Scientist: The target is an acyl-CoA thioesterase from Nocardiaceae, possibly just one domain of it: MGKTYTCEIEVRWADFDQLGHVNNVKYLEYAQEARIRFFSACLHEAFGRRESRMVIRKNEIEYLRPYDDLTEPLYIDIELTNIGRTSYTVRHRMHSAAGVVFAQAEAVMVNFDPRTGTSIPLSGGERAALLDYLVEESVN

The starting binder is a nanobody, numbered sequentially along its chain: QVQLQESGGGLVQAGGSLRLSCVASGRLSDDVVTVWFRQAPGKERKFVAAILDERTDYAESVKGRFTISRDNAKNTVHLQMNSLKPEDTAVYYCHSLDFDRNQHYWGKGTQVTVSS

The two are predicted to dock like this:
């Protein structure tokens, strides 16, 4: 039941730092790009009729191996690890074609109404779409 | 362990009505969202309707024809389906998320067949 969305991120030479590794800040930019593509490809029908509502409440990232070979394509797998009342958690696994994982990030996304400054419950349609990508329900 | 069971499906002629029920086998908390889905043979599962507190949401294809409601005992959610069409033919599933327990529950489905 839990689907994975995968996309390829174009890493540029300018993304590398002076040590020959991708700048750590760039991983967050890659994660954001992957989320944008995920929304466009998989969630558009459910979410695209709403005003801007996707704010990040929390980002966590683990840097597991340096990415230092521009000839190696970078892929990001997106899955959901939690769906709450107003929020959901996106896991990003950043890896090579061979499956070597460079970084892993989790972002807590909140459905937010900028006019009132409050979070908004996910709608039934939004929940239905997100459930397709929920990989495993946690036991408390 | 709580389980969900759908009932109320069956064969009905176009223009007819059915009332589906989604019953929890145990007590759910007060803070639960329930979603009805449907799946036709060979097709992906589609959203039908949802209820959270007093808020309801419907797929465009069923607005005005279907009504979701919750029993005050909070063990049963109903889907009243009116003006049924052959394209409503599918297995209907319910899903509940209990926010207090952070637990997801799925039903096993009930068949609805609408003949022309």
């Amino acid at each position: 039941m839990g689907k994975t969305y995968t996309c390829e991120i174009e890493v540029r030479w300018a993304d590398f730092d002076q040590l020959g590794h991708v700048n750590n800040v760039k991983y967050l930019e890659y994660a954001q790009e992957a989320r944008i593509r995920f929304f466009s490809a998989c969630l558009h029908e459910a979410f695209g009729r709403r005003e801007s509502r996707m704010v990040i409440r929390k980002n966590e990232i683990e840097y597991l191996r340096p990415y230092d070979d521009l000839t190696e394509p970078l892929y990001i797998d997106i899955e959901l690890t939690n769906i709450g009342r107003t929020s959901y958690t996106v896991r990003h696994r950043m890896h090579s074609a061979a499956g070597v994982v460079f970084a892993q990030a989790e972002a807590v996304m909140v459905n937010f109404d900028p006019r009132t400054g409050t979070s908004i419950p996910l709608s039934g349609g939004e929940r239905a779409a997100l459930l397709d990508y929920l990989v495993e329900e946690s036991v408390n | 362990q709580v389980q969900l069971q759908e009932s109320g499906g069956g064969l009905v002629q176009a223009g007819g009505s059915l009332r589906l029920s989604c019953v929890a086998s145990g007590r759910l908390s007060d803070d639960v969202v329930t979603v009805w889905f449907r799946q036709a043979p060979g097709k992906e599962r589609k959203f039908v309707a949802a209820i959270l507190d007093e808020r309801t949401d419907y797929a465009e294809s069923v607005k005005g024809r279907f009504t979701i409601s919750r029993d005050n005992a909070k063990n049963t959610v109903h889907l009243q389906m009116n003006s049924l069409k052959p394209e409503d033919t599918a297995v209907y599933y319910c899903h509940s998320l209990d926010f207090d327990r952070n637990q997801h529950y799925w039903g096993k489905g009930t068949q609805v067949t609408v003949s022309s």

Where do they meet?

Colleague: All the structures and binding effects here are inferred by computation, not observed. The site is a target helix running through Gly124, Arg127, Ala128 and Leu131, with neighbouring loops and a stretch of strand. The binder's framework residues Phe37 and Phe47 lie against the helix. Its Asp31 and Asp53 form salt bridges with the target's loop residue Arg85, and its Glu44 pairs with target Lys3.

Scientist: Tell me if the first mutant, with isoleucine in place of Arg55 and leucine in place of Asp57, compromises binding.

Colleague: Yes, predicted binding is badly compromised, so the start remains the running best. Both positions are in CDR2. Arg55 only grazes target Pro121, while Asp57 hydrogen-bonds to the backbone of target Gly124. Leucine cannot make that bond, a plausible cause, but the swaps come together and the mutant has no reliable pose to inspect.

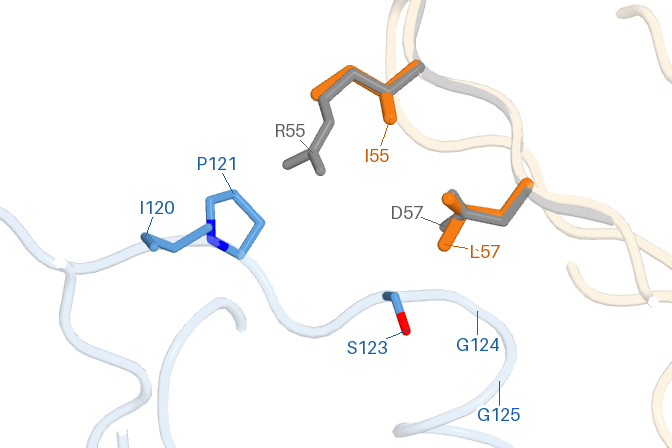
Binder swaps Arg55 to isoleucine and Asp57 to leucine, overlaid on the earlier pose near target Pro121 and Gly124, with old side chains gray, new ones orange and target residues blue. In every panel, a dashed line is a polar contact in that particular model; only those that persist from model to model count as bonds in the text.

Scientist: Is phenylalanine in place of Leu52 harmful or helpful to the complex?

Colleague: Very harmful, the prediction says. This CDR2 leucine lightly brushes target Arg85, Pro121 and Arg127. With phenylalanine, no convincing pose emerges. A rigid ring may fit poorly among those residues.

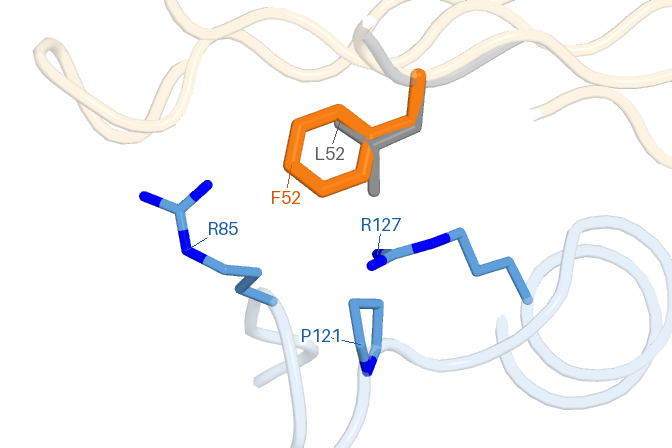
Phenylalanine in place of binder Leu52, with target Arg85, Pro121 and Arg127.

Scientist: With methionine in place of Arg55 and arginine in place of Gln103, do we lose affinity?

Colleague: No, we are predicted to gain it, and this becomes the running best. Methionine grazes target Pro121 just as arginine does, and position 103 in CDR3 has no lasting contact either way. Binder Asp57 adds a backbone hydrogen bond to target Gly125, while binder Ala50 eases off Gly124. Removing a positive charge near an arginine-bearing site might help, but neither swap can take sole credit.

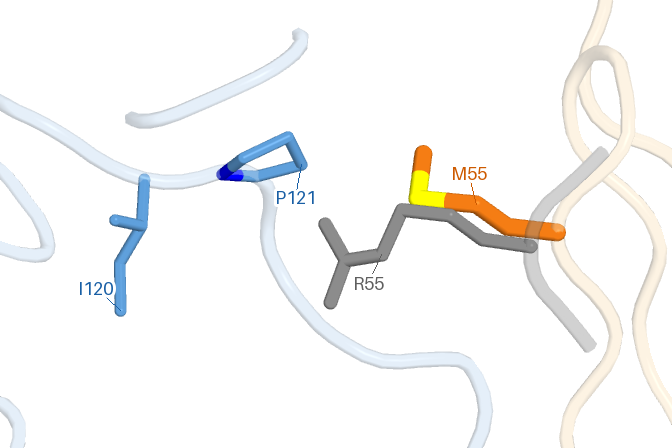
Methionine in place of binder Arg55, with target Ile120 and Pro121.

Scientist: Take asparagine in place of Asp31, serine in place of Asp53 and leucine in place of Asn102. What is the consequence for binding?

Colleague: Decline, and a steep one in the prediction. Asp31 in CDR1 and Asp53 in CDR2 both pair with target Arg85, and Asn102 in CDR3 hydrogen-bonds to target Asn82. The swaps remove both charges and that polar side chain, and leave no dependable pose. Which loss matters most is unclear.

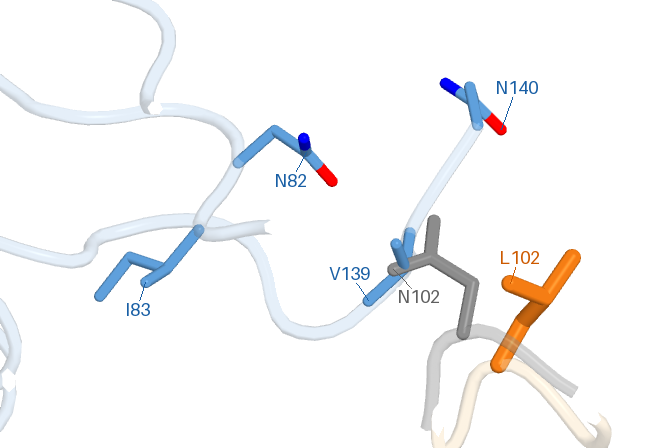
Leucine in place of binder Asn102, with target Asn82, Ile83, Val139 and Asn140.

Scientist: Does methionine in place of His95 do anything to binding at all?

Colleague: Yes, it weakens predicted binding. At the base of CDR3, histidine rests against target Leu131, which methionine scarcely reaches. Binder Leu52 moves closer to target Arg85, without making up for it. The flat ring probably covers Leu131 better than a flexible chain does, even a more hydrophobic one.

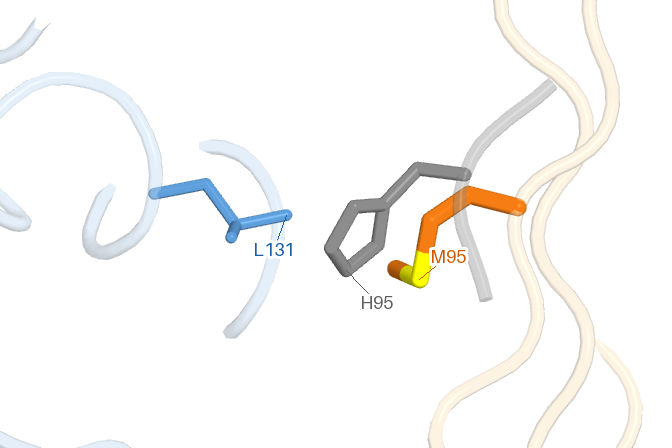
Methionine in place of binder His95, with target Leu131.

Scientist: How does a mutant with asparagine in place of Asp31 and valine in place of Phe99 compare with the running best?

Colleague: It probably underperforms it. The salt bridge to target Arg85 becomes a neutral hydrogen bond. Phe99 in CDR3 spans target Gly84, Arg85 and Arg127, whereas valine reaches only Arg85. Binder Val35 and Leu52 pick up some packing, but apparently too little to offset the lost charge and ring.

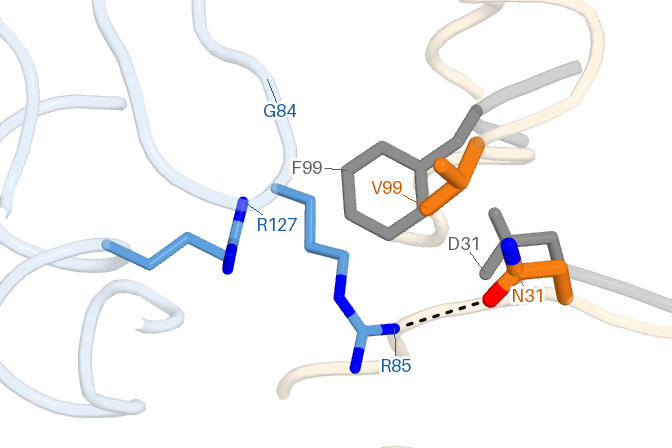
Asparagine in place of binder Asp31 and valine in place of Phe99, with target Gly84, Arg85 and Arg127.

Scientist: Tell me if asparagine in place of Asp31, with aspartate in place of Leu52, compromises binding.

Colleague: Yes, severely, as modelled. Asn31 again hydrogen-bonds to target Arg85, and the new Asp52 forms a salt bridge with it. But binder Asp53 loses its own bridge, Asp57 loses its bond to target Gly125, and Phe99 leaves target Arg127, though Val35 now meets it. Moving a charge seems to unsettle the surrounding contacts.

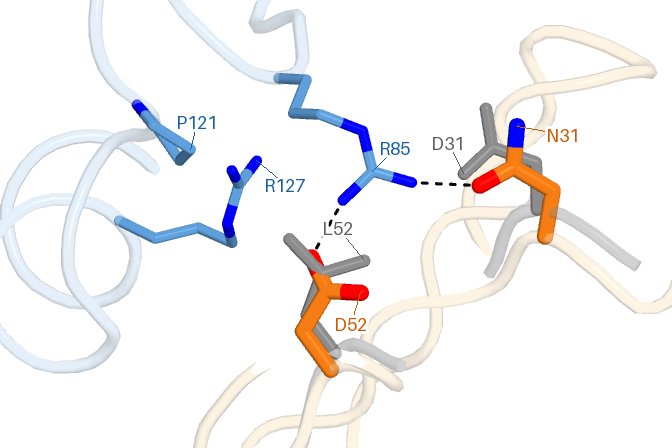
Asparagine in place of binder Asp31 and aspartate in place of Leu52, with target Arg85, Pro121 and Arg127.

Scientist: Is histidine in place of Leu52, with serine in place of His104, harmful or helpful?

Colleague: Strongly harmful in the prediction, which finds no trustworthy pose. Position 52 again receives a ring. His104 in CDR3 lies against target Leu134 and Glu137, a surface serine is probably too short to cover. Either swap could be responsible.

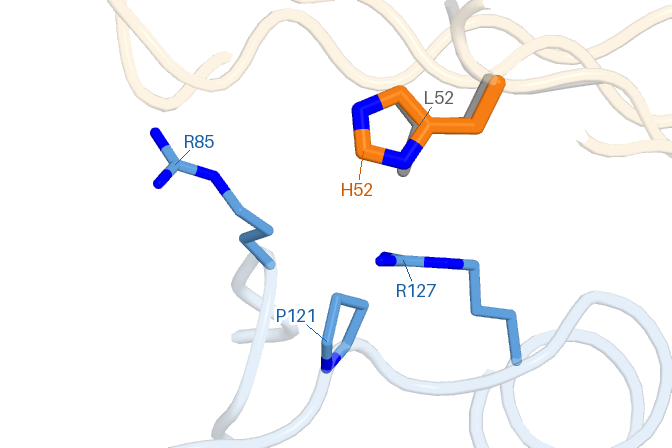
Histidine in place of binder Leu52, with target Arg85, Pro121 and Arg127.

Scientist: If we put leucine in place of Val35, do we lose affinity?

Colleague: No, computed affinity rises, and this is the new running best. Valine at this CDR1 position makes no consistent contact. Leucine reaches target Arg127, and binder Leu52 settles against target Arg85. Arginine has a hydrocarbon stalk beneath its charged tip, so the longer hydrophobic side chain plausibly fills a gap beside it.

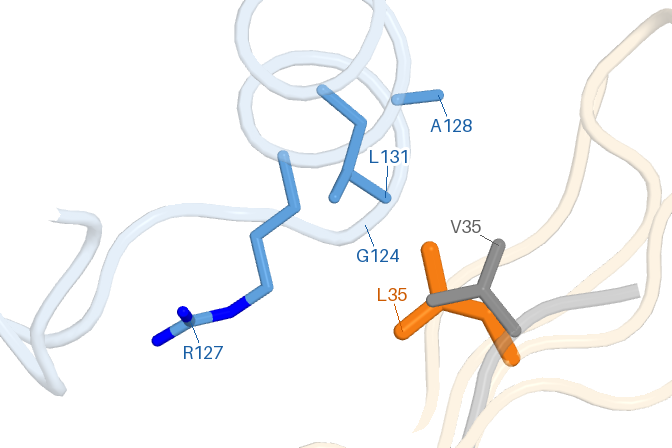
Leucine in place of binder Val35, with target Gly124, Arg127, Ala128 and Leu131.

Scientist: Give me a verdict on isoleucine in place of both Ala50 and Leu97.

Colleague: Decline. The predicted drop is large, with no credible pose. Ala50 in CDR2 just skims target Gly124, and Leu97 in CDR3 skims target Ile83 and Arg127. Light contact need not mean spare room: isoleucine branches close to the backbone and could crowd either spot.

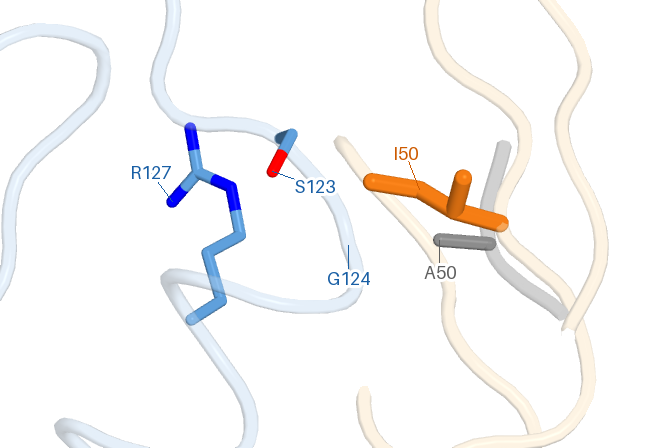
Isoleucine in place of binder Ala50, with target Ser123, Gly124 and Arg127.

Scientist: Does serine in place of Asp30 do anything to binding?

Colleague: Not really, it's predicted to be neutral, and the running best keeps aspartate. Neither side chain at this CDR1 position holds a contact with the target, so the charge seems dispensable.

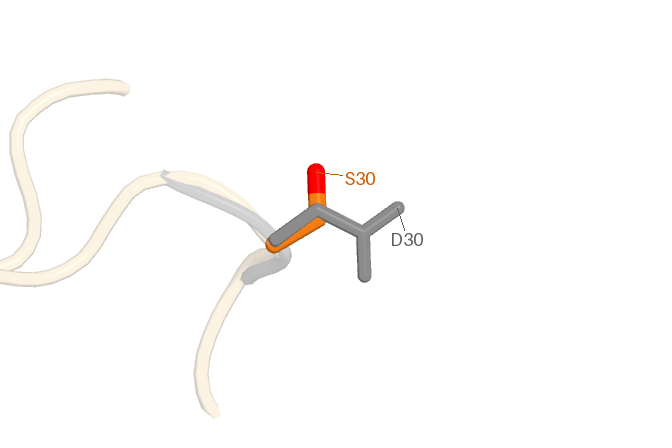
Serine in place of binder Asp30, with no target residue close enough to show.

Scientist: Evaluate glutamine in place of Leu35, with arginine in place of Leu97, against the running best.

Colleague: It probably falls far short, and no pose is reliable. Leu35 lies against target Arg127, and Leu97 brushes Arg127 and Ile83. Glutamine makes that patch polar, and arginine brings like charges together. Both are plausible penalties.

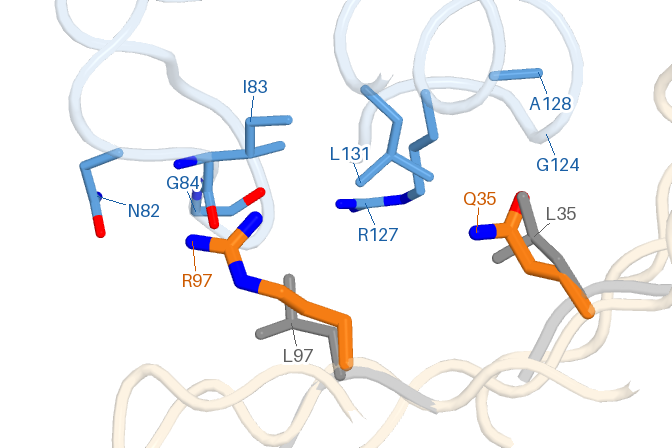
Glutamine in place of binder Leu35 and arginine in place of Leu97, overlaid on the earlier pose near target Ile83, Arg127 and Leu131.

Scientist: Tell me if tyrosine in place of both Val33 and Leu97, with tryptophan in place of Asp57, compromises binding.

Colleague: Yes, binding is predicted to suffer. Val33 in CDR1 touches target Arg127. Tyr33 keeps that contact and hydrogen-bonds to the target backbone from Leu122 to Gly124, while Tyr97 also presses on Arg127. Trp57 lies on target Ser123 and Gly124 but forfeits aspartate's backbone bonds. Binder Leu52 and Phe99 lose packing too, so the rings may displace more useful contacts than they add.

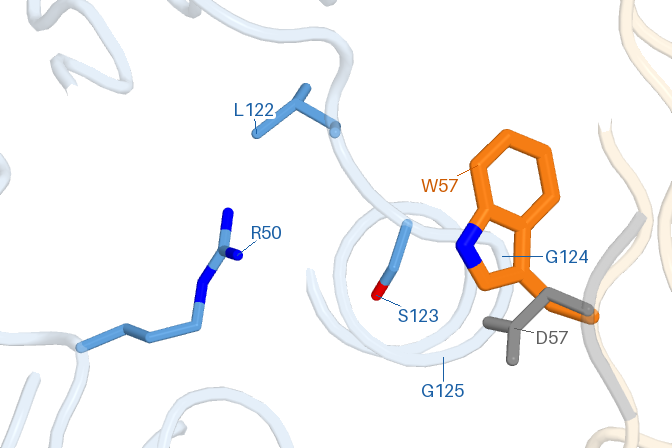
Tryptophan in place of binder Asp57, with target Ser123, Gly124 and Gly125.

Scientist: Is aspartate in place of Glu54 harmful or helpful?

Colleague: Neither; it's roughly neutral in the prediction, and isn't kept. The swap shortens a CDR2 side chain while preserving its charge, and neither version engages the target steadily.

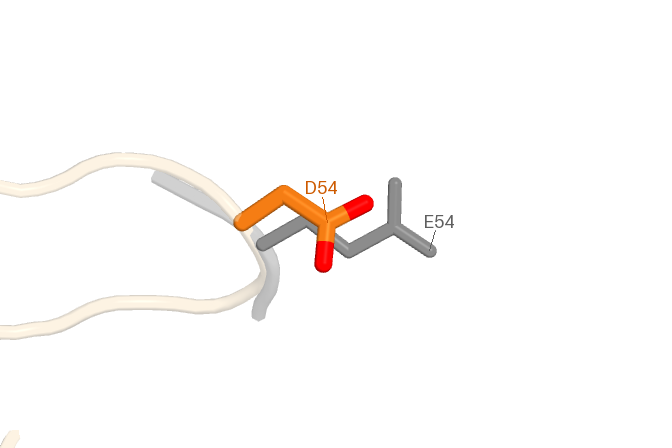
Aspartate in place of binder Glu54, with no target residue near enough to draw.

Scientist: With serine in place of Asp30, alanine in place of Val33 and glycine in place of Ala50, do we lose affinity?

Colleague: No, we gain predicted affinity, and all three swaps enter the running best. Ser30 stays clear of the target, Ala33 still meets target Arg127, and Gly50 still skims Gly124. Elsewhere, binder Leu35 gains contact with target Gly124, Asp57 with Ser123, and Leu97 with Ile83, though Leu52 leaves Pro121. Since serine alone is neutral, the smaller residues at 33 and 50 may be letting the helix sit closer, but their effects aren't separated.

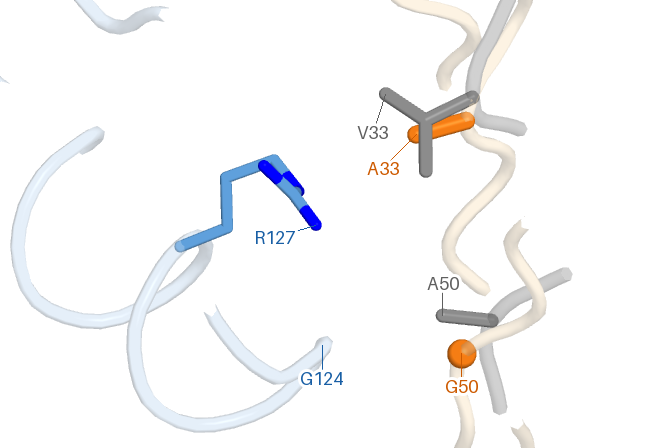
Alanine in place of binder Val33 and glycine in place of Ala50, with target Gly124 and Arg127.

Scientist: On this running best, what is the word for histidine in place of Leu52 with serine in place of His104?

Colleague: Decline, as computed, though milder than before and with a pose to examine. Position 52 trades packing against target Arg85 for packing and a hydrogen bond with Arg127. Ser104 hardly reaches target Leu134, which histidine covers. Binder Asp53 loses its bridge to Arg85 as Asp100 gains one, and Asp31 and Leu97 add packing. These gains apparently fail to repay the losses.

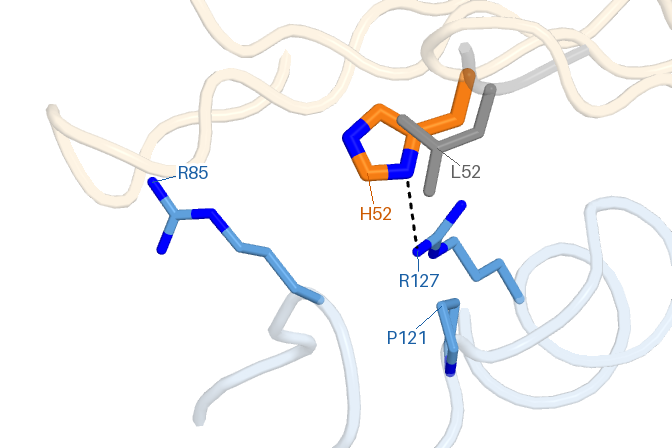
Histidine in place of binder Leu52, with target Arg85, Pro121 and Arg127.

Scientist: Does glycine in place of Ala33, with methionine in place of Leu52, do anything to binding?

Colleague: Not really, predicted binding is about level, so the running best stands. Glycine gives up most of alanine's contact with target Arg127. Methionine keeps leucine's contact with target Arg85 and extends to Pro121 and Arg127. The two may cancel, or both may matter little.

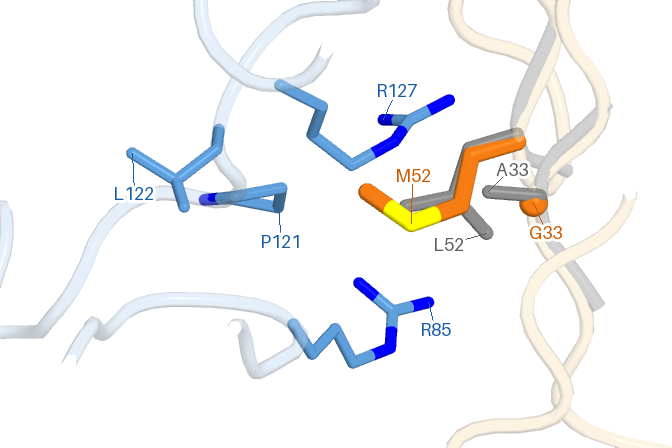
Glycine in place of binder Ala33 and methionine in place of Leu52, with target Arg85, Pro121 and Arg127.

Scientist: Which design is best overall?

Colleague: The one carrying Ser30, Ala33, Leu35, Gly50, Met55 and Arg103. It is predicted to bind far better than the start, with a confidently modelled interface: QVQLQESGGGLVQAGGSLRLSCVASGRLSSDVATLWFRQAPGKERKFVAGILDEMTDYAESVKGRFTISRDNAKNTVHLQMNSLKPEDTAVYYCHSLDFDRNRHYWGKGTQVTVSS

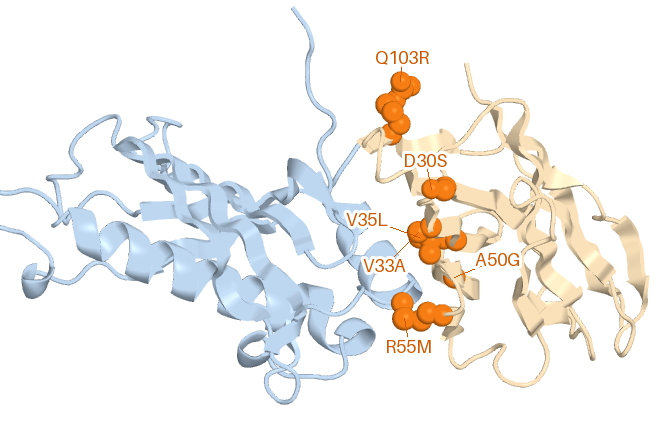
The whole final complex, with the target pale blue, the binder pale orange and side chains that differ from the start as orange spheres.

Scientist: So what does this target want from a binder?

Colleague: The predictions favor a close, mostly hydrophobic fit along the target's helix. Binder Leu35, Phe37 and Phe47 cover it, with His95 and Trp106 against target Leu131. Leucine at 35 and histidine at 95 have support from single swaps, while small residues at 33 and 50 do well together.

Around that core, they favor keeping binder Asp31 and Asp53 paired with target Arg85, and Asp57 bonded to the backbone of target Gly124 and Gly125. In CDR3, they favor Leu97 against target Ile83, Phe99 across both target arginines, Asn102 at target Asn82 and His104 on target Leu134, although that evidence comes from combined swaps. Binder position 52 seems to suit leucine or methionine, and positions 30 and 54 tolerate the modest changes tried.

They disfavor rings or a negative charge at 52, added bulk at 33 and 50, and polar or charged replacements for the leucines at 35 and 97. A new contact seems to help only when the established ones around it survive.